# Designing a minibinder against FlgB

The target is the flagellar basal body rod protein FlgB from Acidimicrobiales.

Target sequence: MRGTSVTSGIIGILQFAIDGVTAQQNAQANNIANLSTPGYTANEVSFQSSLQDALDSPGPGTARITNAPSVAPPATNGNNVQIADELVAAQKDTLQYETISESLNAQFRLVQGATGGSFQ

Starting binder sequence: DDETVEAFRKIFIKKMKKVDDDEEEVEEAADKALEPIQDSGLSEEEQALILIQAAQALADALVERLQNQ

In silico complex, binder last:
């Protein structure tokens, strides 16, 4: 697989981050929906450390979104969802998503307006 | 990309003002979060990582203030 991340530029990397935060939000929603499911193991999604590692590597690097089982200690019924942590993380991910996506959309609106929209 | 960074800075300030009415503190917070981008020699990809980290820091600050209200 070729490395493509070093040709992405600032906008391409921010778009990757949007995908990463979206994947985190999906995992959080699934964990919360299963907060009482016996035997359920929470999923943890991350992308920022993979991006950092790709940027620190010499030569072409590829960042990826990773999904792994949580290692949090399970309750007696085998469920290891940490609901307070999930709720806080979900709230932070929503805000991070909004900040990054609004920054990107501000750039894209100039192009869309030029092609046929009214700005009013 | 200066346009992308400036758009991000404006959004950062806008969201922070919802929980902090001291404009000087809000602008200082934005400048502090984006300070590493002013280093010469950063690639666009490295600048993007700093923006991602700044968005996380903003989210942390907003959640902390909402939880303490």
């Amino acid at each position: 697989m070729r490395g493509t991340s070093v040709t992405s530029g600032i906008i391409g990397i921010l778009q990757f981050a949007i995908d990463g935060v979206t994947a985190q939000q999906n995992a959080q929603a699934n964990n919360i929906a299963n907060l009482s499911t016996p035997g359920y193991t929470a999923n943890e999604v991350s992308f920022q450390s993979s991006l950092q590692d790709a940027l620190d590597s010499p030569g072409p690097g590829t960042a990826r979104i990773t999904n792994a089982p949580s290692v949090a200690p399970p309750a007696t019924n085998g469920n290891n969802v940490q609901i307070a942590d999930e709720l806080v993380a979900a709230q932070k991910d929503t805000l991070q998503y909004e900040t990054i996506s609004e920054s990107l959309n501000a750039q894209f609106r100039l192009v869309q307006g030029a092609t046929g929209g009214s700005f009013q | 990309d200066d346009e992308t960074v400036e758009a991000f800075r404006k959004i950062f300030i806008k969201k922070m003002k919802k929980v902090d009415d001291d404009e000087e503190e809000v602008e200082e917070a934005a400048d502090k979060a984006l300070e590493p981008i002013q280093d010469s020699g950063l690639s666009e990809e490295e600048q993007a990582l700093i923006l991602i980290q700044a968005a996380q820091a903003l989210a942390d600050a907003l959640v902390e203030r909402l939880q303490n209200q």

Every structure here is computed, and every verdict on binding is a prediction from the modelled interface rather than a measurement.

## The binder's first and third helices

What does isoleucine in place of Ala7 do in the binder's first helix? It is predicted to be neutral, so the starting design remains the running best. Alanine only grazes the target's Ser103 and Ala106, whereas isoleucine rests against its Ala106 and Leu110. The binder's Asp1 and Thr4 leave target Ile10, which may cancel the gain.

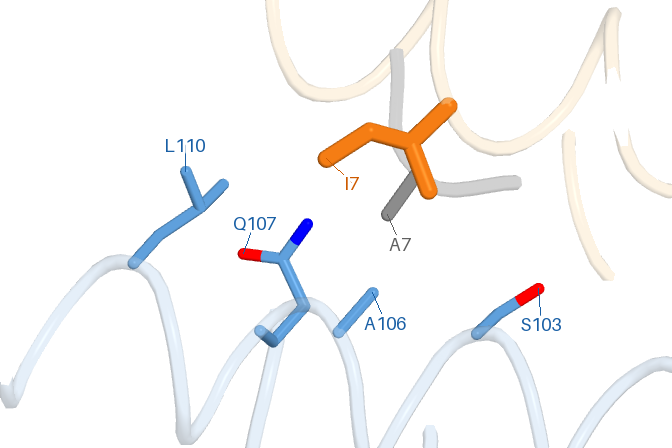
Isoleucine (orange) in place of Ala7 (gray), with the target's Ser103, Ala106 and Leu110 in blue. The close-ups each come from a single predicted structure, whose polar contacts are dashed; some don't hold up in repeat predictions, and the text doesn't count them.

What about leucine in place of Glu45 and glutamine in place of Ala59, both in the third helix? Computed binding goes down sharply. Glu45 had hydrogen-bonded to the backbone of target Gly9, and Ala59 had sat against target Lys92 and Leu95. The variant has no reliable modelled position, so neither replacement can be singled out.

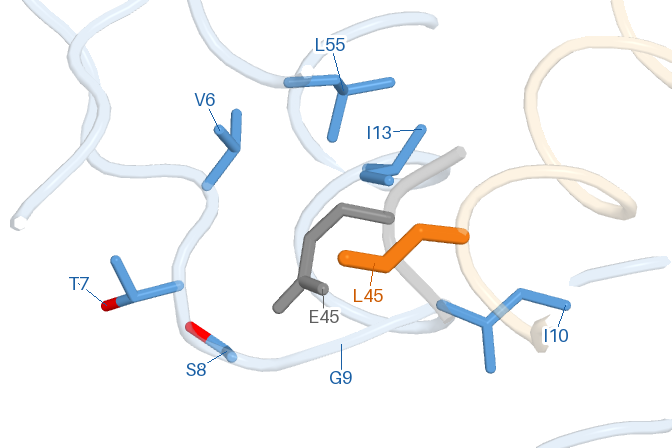
Leucine in place of Glu45, near target Val6, Gly9, Ile13 and Leu55.

And leucine in place of both Ile11 and Glu45? This pair is predicted to be very damaging, and the binder's placement is again uncertain. Ile11 had touched target Thr99 and Glu102. Suspicion falls on the shared Leu45, whose side chain cannot hydrogen-bond, but it is never tested alone.

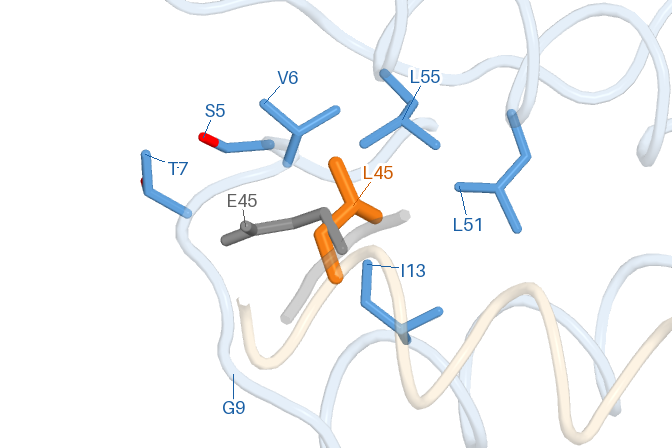
Leucine in place of Glu45, with target Val6, Gly9, Ile13 and Leu51.

How does asparagine in place of Leu49 fare? It is predicted to be tolerated, without displacing the running best. Asparagine keeps contact with target Leu51 and Leu55 and trades packing against target Gln52 for a hydrogen bond, suggesting that this third-helix position need not be hydrophobic.

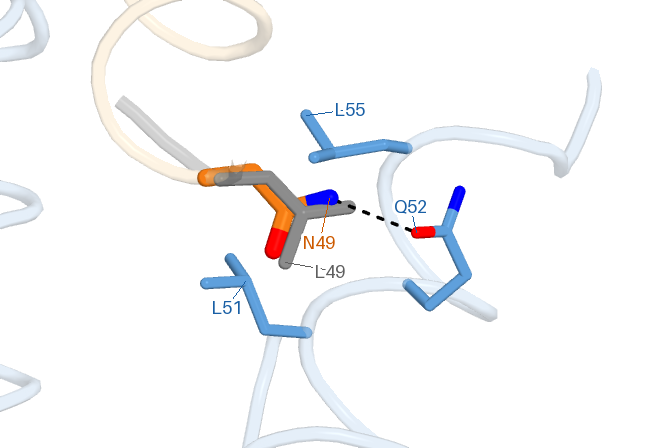
Asparagine in place of Leu49, beside target Leu51, Gln52 and Leu55.

What happens with glycine in place of Ala48? The modelled interaction gets stronger, and this variant becomes the running best. Alanine presses against the target's Ile10, Ile13 and Leu14, which glycine hardly reaches, while binder Glu45 gains a hydrogen bond to the backbone of target Ser8. Glycine usually costs helix stability, but removing the methyl group may let the third helix settle better against this target loop.

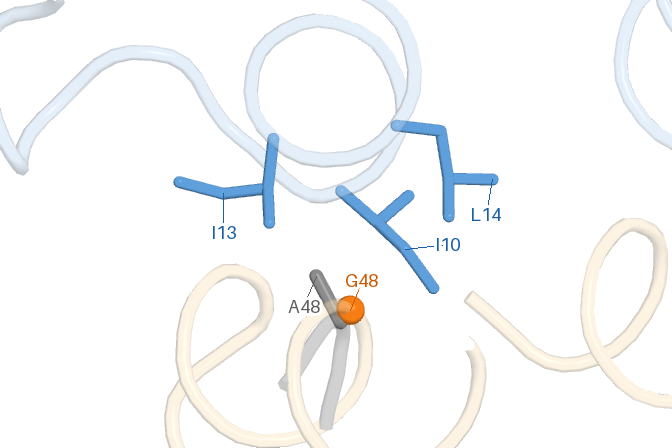
Glycine in place of Ala48, facing target Ile10, Ile13 and Leu14.

## The acidic patch and the middle of the interface

With Gly48 carried forward, what do leucine in place of Phe8 and arginine in place of Lys15 do? They are predicted to diminish binding greatly. Position 8 keeps target Thr99 but swaps Ser103 for Glu102. Lysine had formed salt bridges with target Glu98 and Glu102, while arginine bridges only to Glu98. Either first-helix replacement could be responsible.

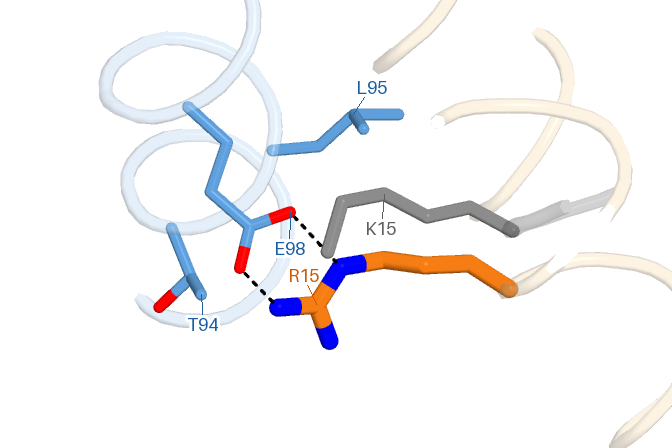
Arginine in place of Lys15, near target Leu95 and Glu98, with the old binder laid onto the new pose.

What follows from valine in place of Ile52 and aspartate in place of Gln56? Computed binding goes down. Valine keeps target Ala17 and Gln48 but loses Phe47 and a backbone hydrogen bond to Gln96. Aspartate gains a hydrogen bond to target Gln48 and a salt bridge with Lys92, apparently too little compensation.

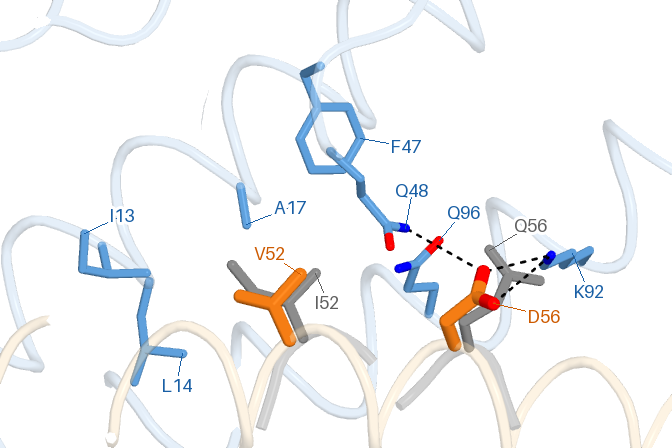
Valine in place of Ile52 and aspartate in place of Gln56, among target Phe47, Gln48, Lys92 and Gln96.

Does isoleucine in place of Leu49 matter? It is predicted to be deleterious. Isoleucine holds on to target Leu51 and Leu55 but loses Gln52, which both leucine and asparagine reach. Branching next to the backbone may fit poorly here.

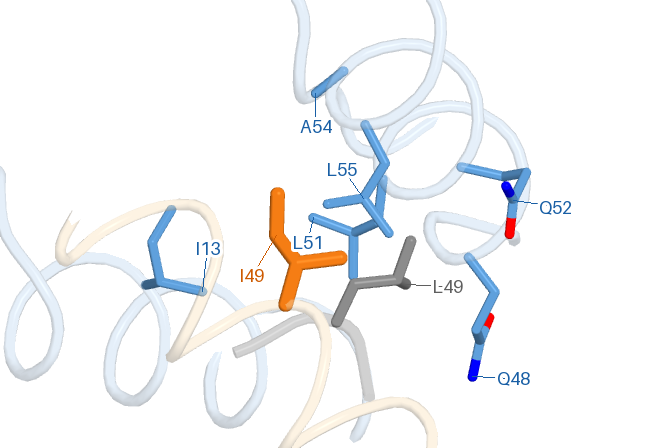
Isoleucine in place of Leu49, by target Leu51, Gln52 and Leu55.

What about asparagine in place of Gln56? The modelled interaction gets weaker. In the running best, glutamine only brushes target Gln48, Lys92 and Gln96, and the shorter amide no longer approaches Lys92. Such faint contacts do not explain the result.

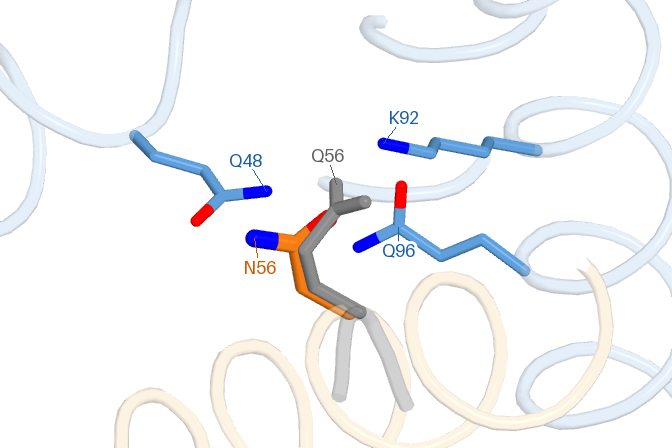
Asparagine in place of Gln56, near target Gln48, Lys92 and Gln96.

How does the third helix take phenylalanine in place of Leu51? The replacement is predicted to diminish binding. Leucine lies against target Ile10 and Leu14; the ring keeps Leu14 but leaves Ile10 for Thr99, Ile100 and Ser103. The binder's Asp1 and Thr4 also lose target Ile10, so the added bulk may disturb neighbouring packing.

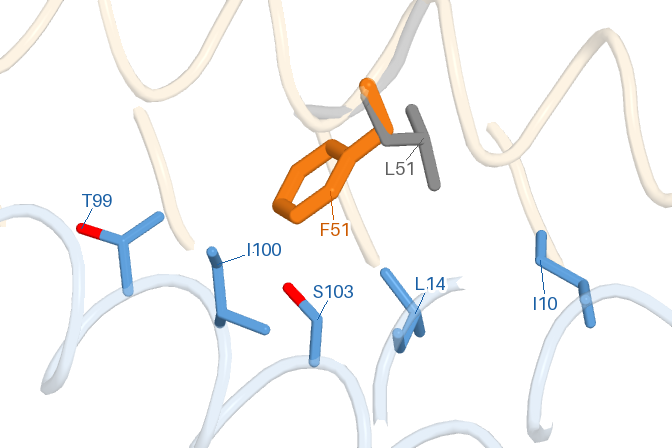
Phenylalanine in place of Leu51, among target Ile10, Leu14, Thr99, Ile100 and Ser103.

What does valine in place of Ile52 do alone? It is predicted to be damaging. Packing against target Phe47 and the backbone hydrogen bond to target Gln96 vanish again, and binder Glu44 and Glu45 lose hydrogen bonds to the target's backbone. Isoleucine's extra carbon probably helps fill this hydrophobic site.

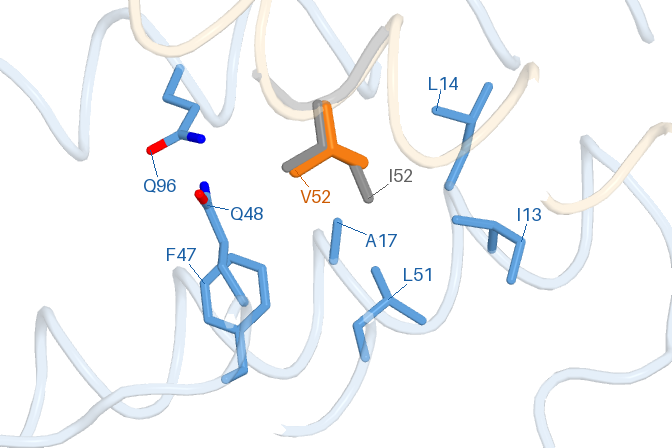
Valine in place of Ile52, facing target Ala17, Phe47, Gln48 and Gln96.

And tyrosine in place of Glu44 with glutamine in place of Ala55? Computed binding goes down steeply, and the binder cannot be placed with confidence. Glu44 had hydrogen-bonded to the backbone of target Ile10, and Ala55 had nestled against target Thr99 and Ile100. Glutamine may crowd that spot, but neither replacement is tested separately.

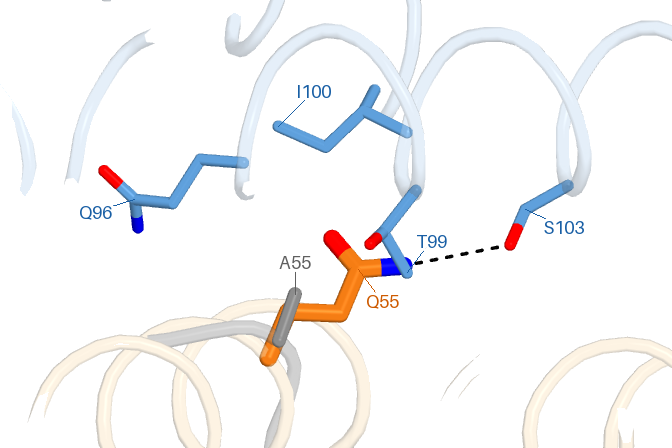
Glutamine in place of Ala55, near target Gln96, Thr99 and Ile100.

What is the effect of alanine in place of Lys15? The modelled interaction gets much weaker. Lysine lies along target Glu98 and Thr99 and pairs its charge with Glu98 and Glu102, whereas alanine makes no lasting contact. This acidic patch appears to be an important anchor for the first helix.

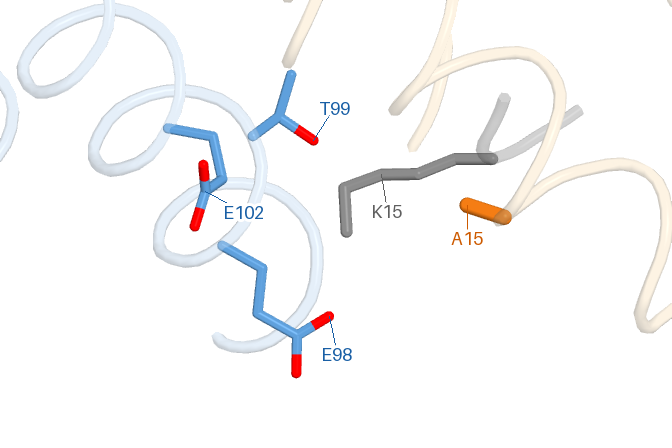
Alanine in place of Lys15, opposite target Glu98, Thr99 and Glu102.

How do isoleucine in place of Leu49 and leucine in place of Gln56 fare together? They are predicted to be strongly deleterious. Isoleucine gains target Ile13 but again loses Gln52, and leucine settles against target Gln48 and Gln96. The drop exceeds that for Ile49 alone, perhaps because leucine offers those polar amides no hydrogen-bonding partner.

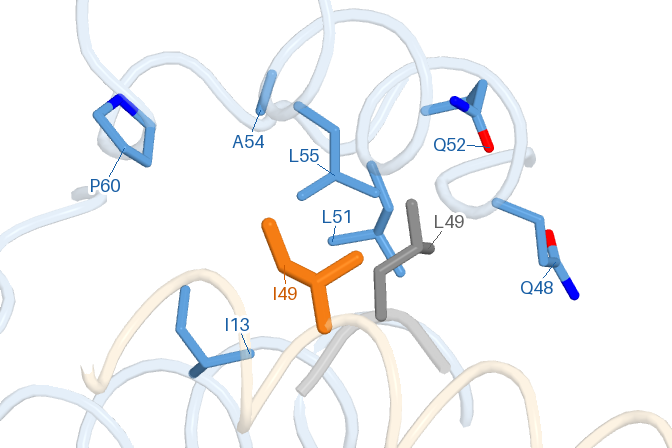
Isoleucine in place of Leu49, with target Ile13, Leu51, Gln52 and Leu55.

## The binder's loops and the edges of the interface

What if alanine in place of Lys15 comes with threonine in place of Asp20? Computed binding goes far down. Binder position 20 lies in a loop and has no persistent target contact with either side chain. The lost salt bridges to target Glu98 and Glu102 are the likely cause, since Ala15 alone fares similarly.

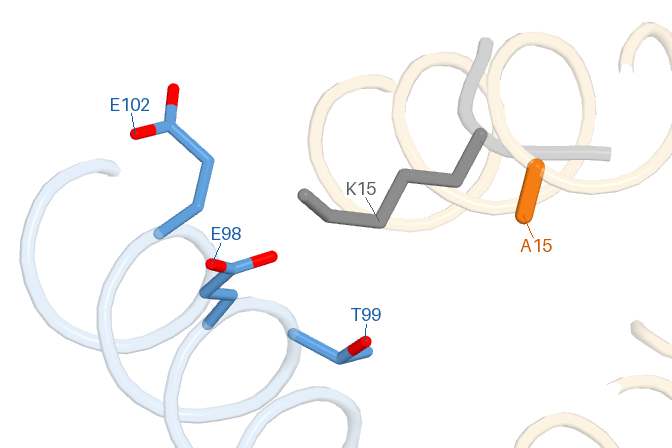
Alanine in place of Lys15, near target Glu98, Thr99 and Glu102.

What comes of tryptophan in place of both Glu46 and Leu62, toward opposite ends of the third helix? The pair is predicted to be very damaging. Glu46 scarcely meets target Leu55, while Trp46 packs against Leu55 and Asp56; position 62 stays on target Leu95. First-helix contacts also shift, but nothing clearly accounts for so large a loss.

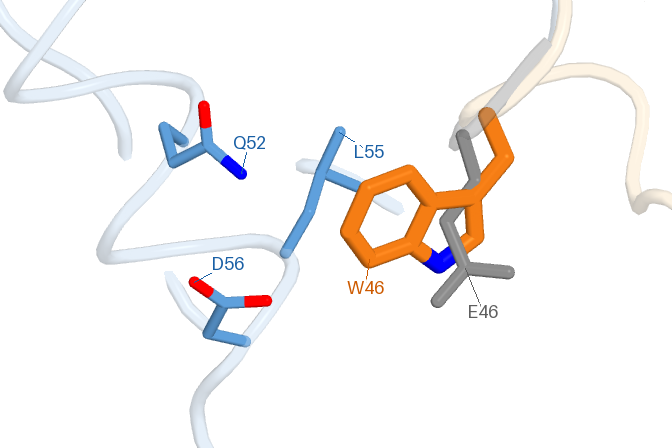
Tryptophan in place of Glu46, beside target Gln52, Leu55 and Asp56.

Does asparagine in place of Glu44 change anything? It is predicted to be neutral and is not carried forward. Asparagine still touches target Gly9 but gives up both packing and a hydrogen bond with target Ile10, so those contacts seem dispensable.

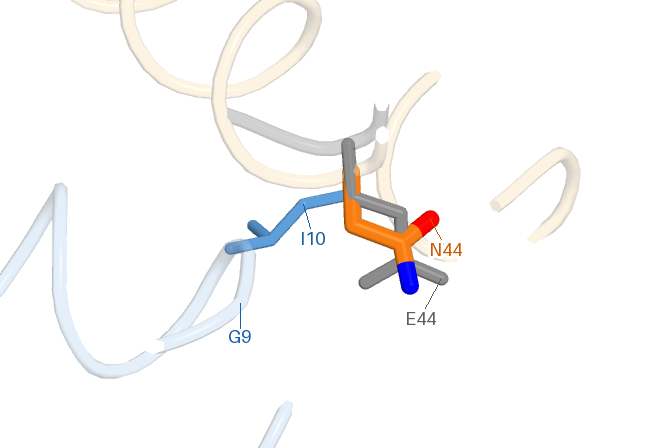
Asparagine in place of Glu44, next to target Gly9 and Ile10.

What about phenylalanine in place of Leu51 with tyrosine in place of Leu62? Together they are predicted to boost binding, and both join Gly48 in the running best. Phe51 now keeps target Ile10 and leaves Leu14, while Tyr62 rests on target Leu95 as leucine did. Binder Glu3 gains a salt bridge with target Arg109, and binder Thr4 moves from target Ile10 to Ser103 and Ala106. Since Phe51 alone is predicted to be deleterious, Tyr62 makes the difference in this pairing, possibly by reseating the binder. Its effect without Phe51 is unknown.

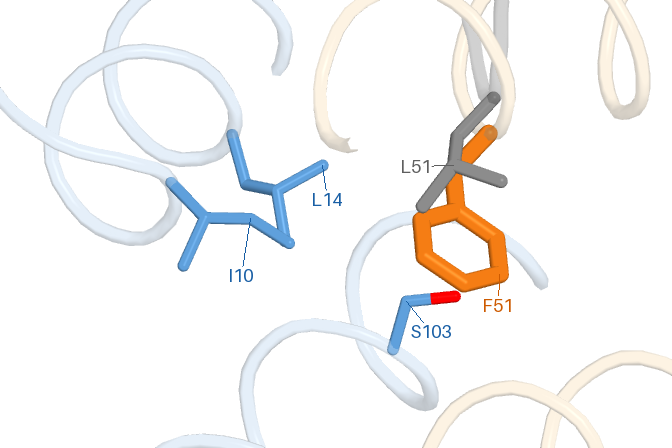
Phenylalanine in place of Leu51, near target Ile10, Leu14 and Ser103.

What does glycine in place of Ser40 do in the loop before the third helix? The modelled interaction gets weaker, so serine stays. Neither residue steadily touches the target, and the contacts offer no explanation, although a more flexible loop is one possibility.

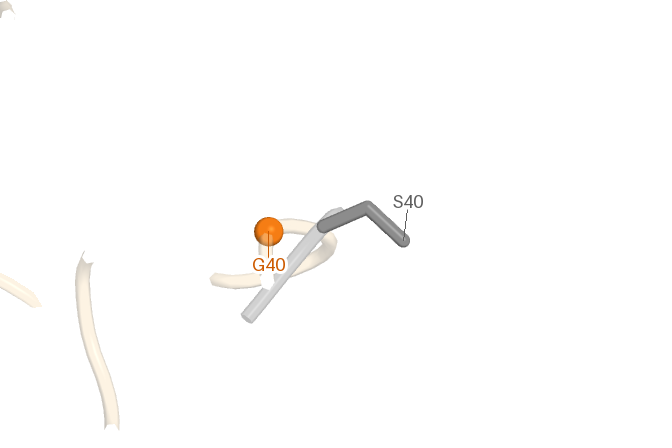
Glycine in place of Ser40, with no target residue close enough to be drawn.

## The interface as a whole

The overall best design carries Gly48, Phe51 and Tyr62. Its predicted binding is far stronger than the starting design's, and its interface is modelled with confidence.

Final binder sequence: DDETVEAFRKIFIKKMKKVDDDEEEVEEAADKALEPIQDSGLSEEEQGLIFIQAAQALADAYVERLQNQ

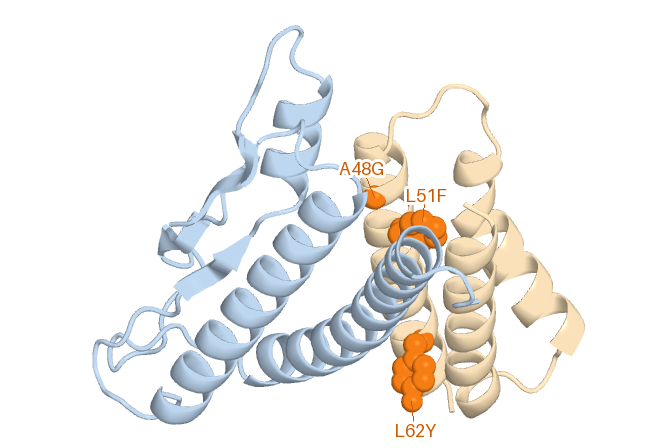
The final complex, with the target pale blue, the binder pale orange and the side chains that differ from the start as orange spheres.

What does this target want from a binder? The predictions favor lysine at binder position 15, facing the acidic patch around target Glu98, and isoleucine over valine at 52, near target Ala17 and Gln48. They favor glycine at 48, opposite the target's Ile10, Ile13 and Leu14, and phenylalanine at 51 when paired with tyrosine at 62. Binder Glu45, which hydrogen-bonds to the target's backbone, and the small Ala55 and Ala59 look worth keeping, though that evidence comes only from paired replacements. Positions 44 and 49 tolerate asparagine, and 7 tolerates isoleucine.

The predictions argue against alanine at binder position 15, isoleucine at 49, shortening Gln56 to asparagine, glycine at 40, and tryptophans at 46 and 62 together. Several variants gain contacts while computed binding goes down, so added bulk is best judged by how the whole binder sits afterward.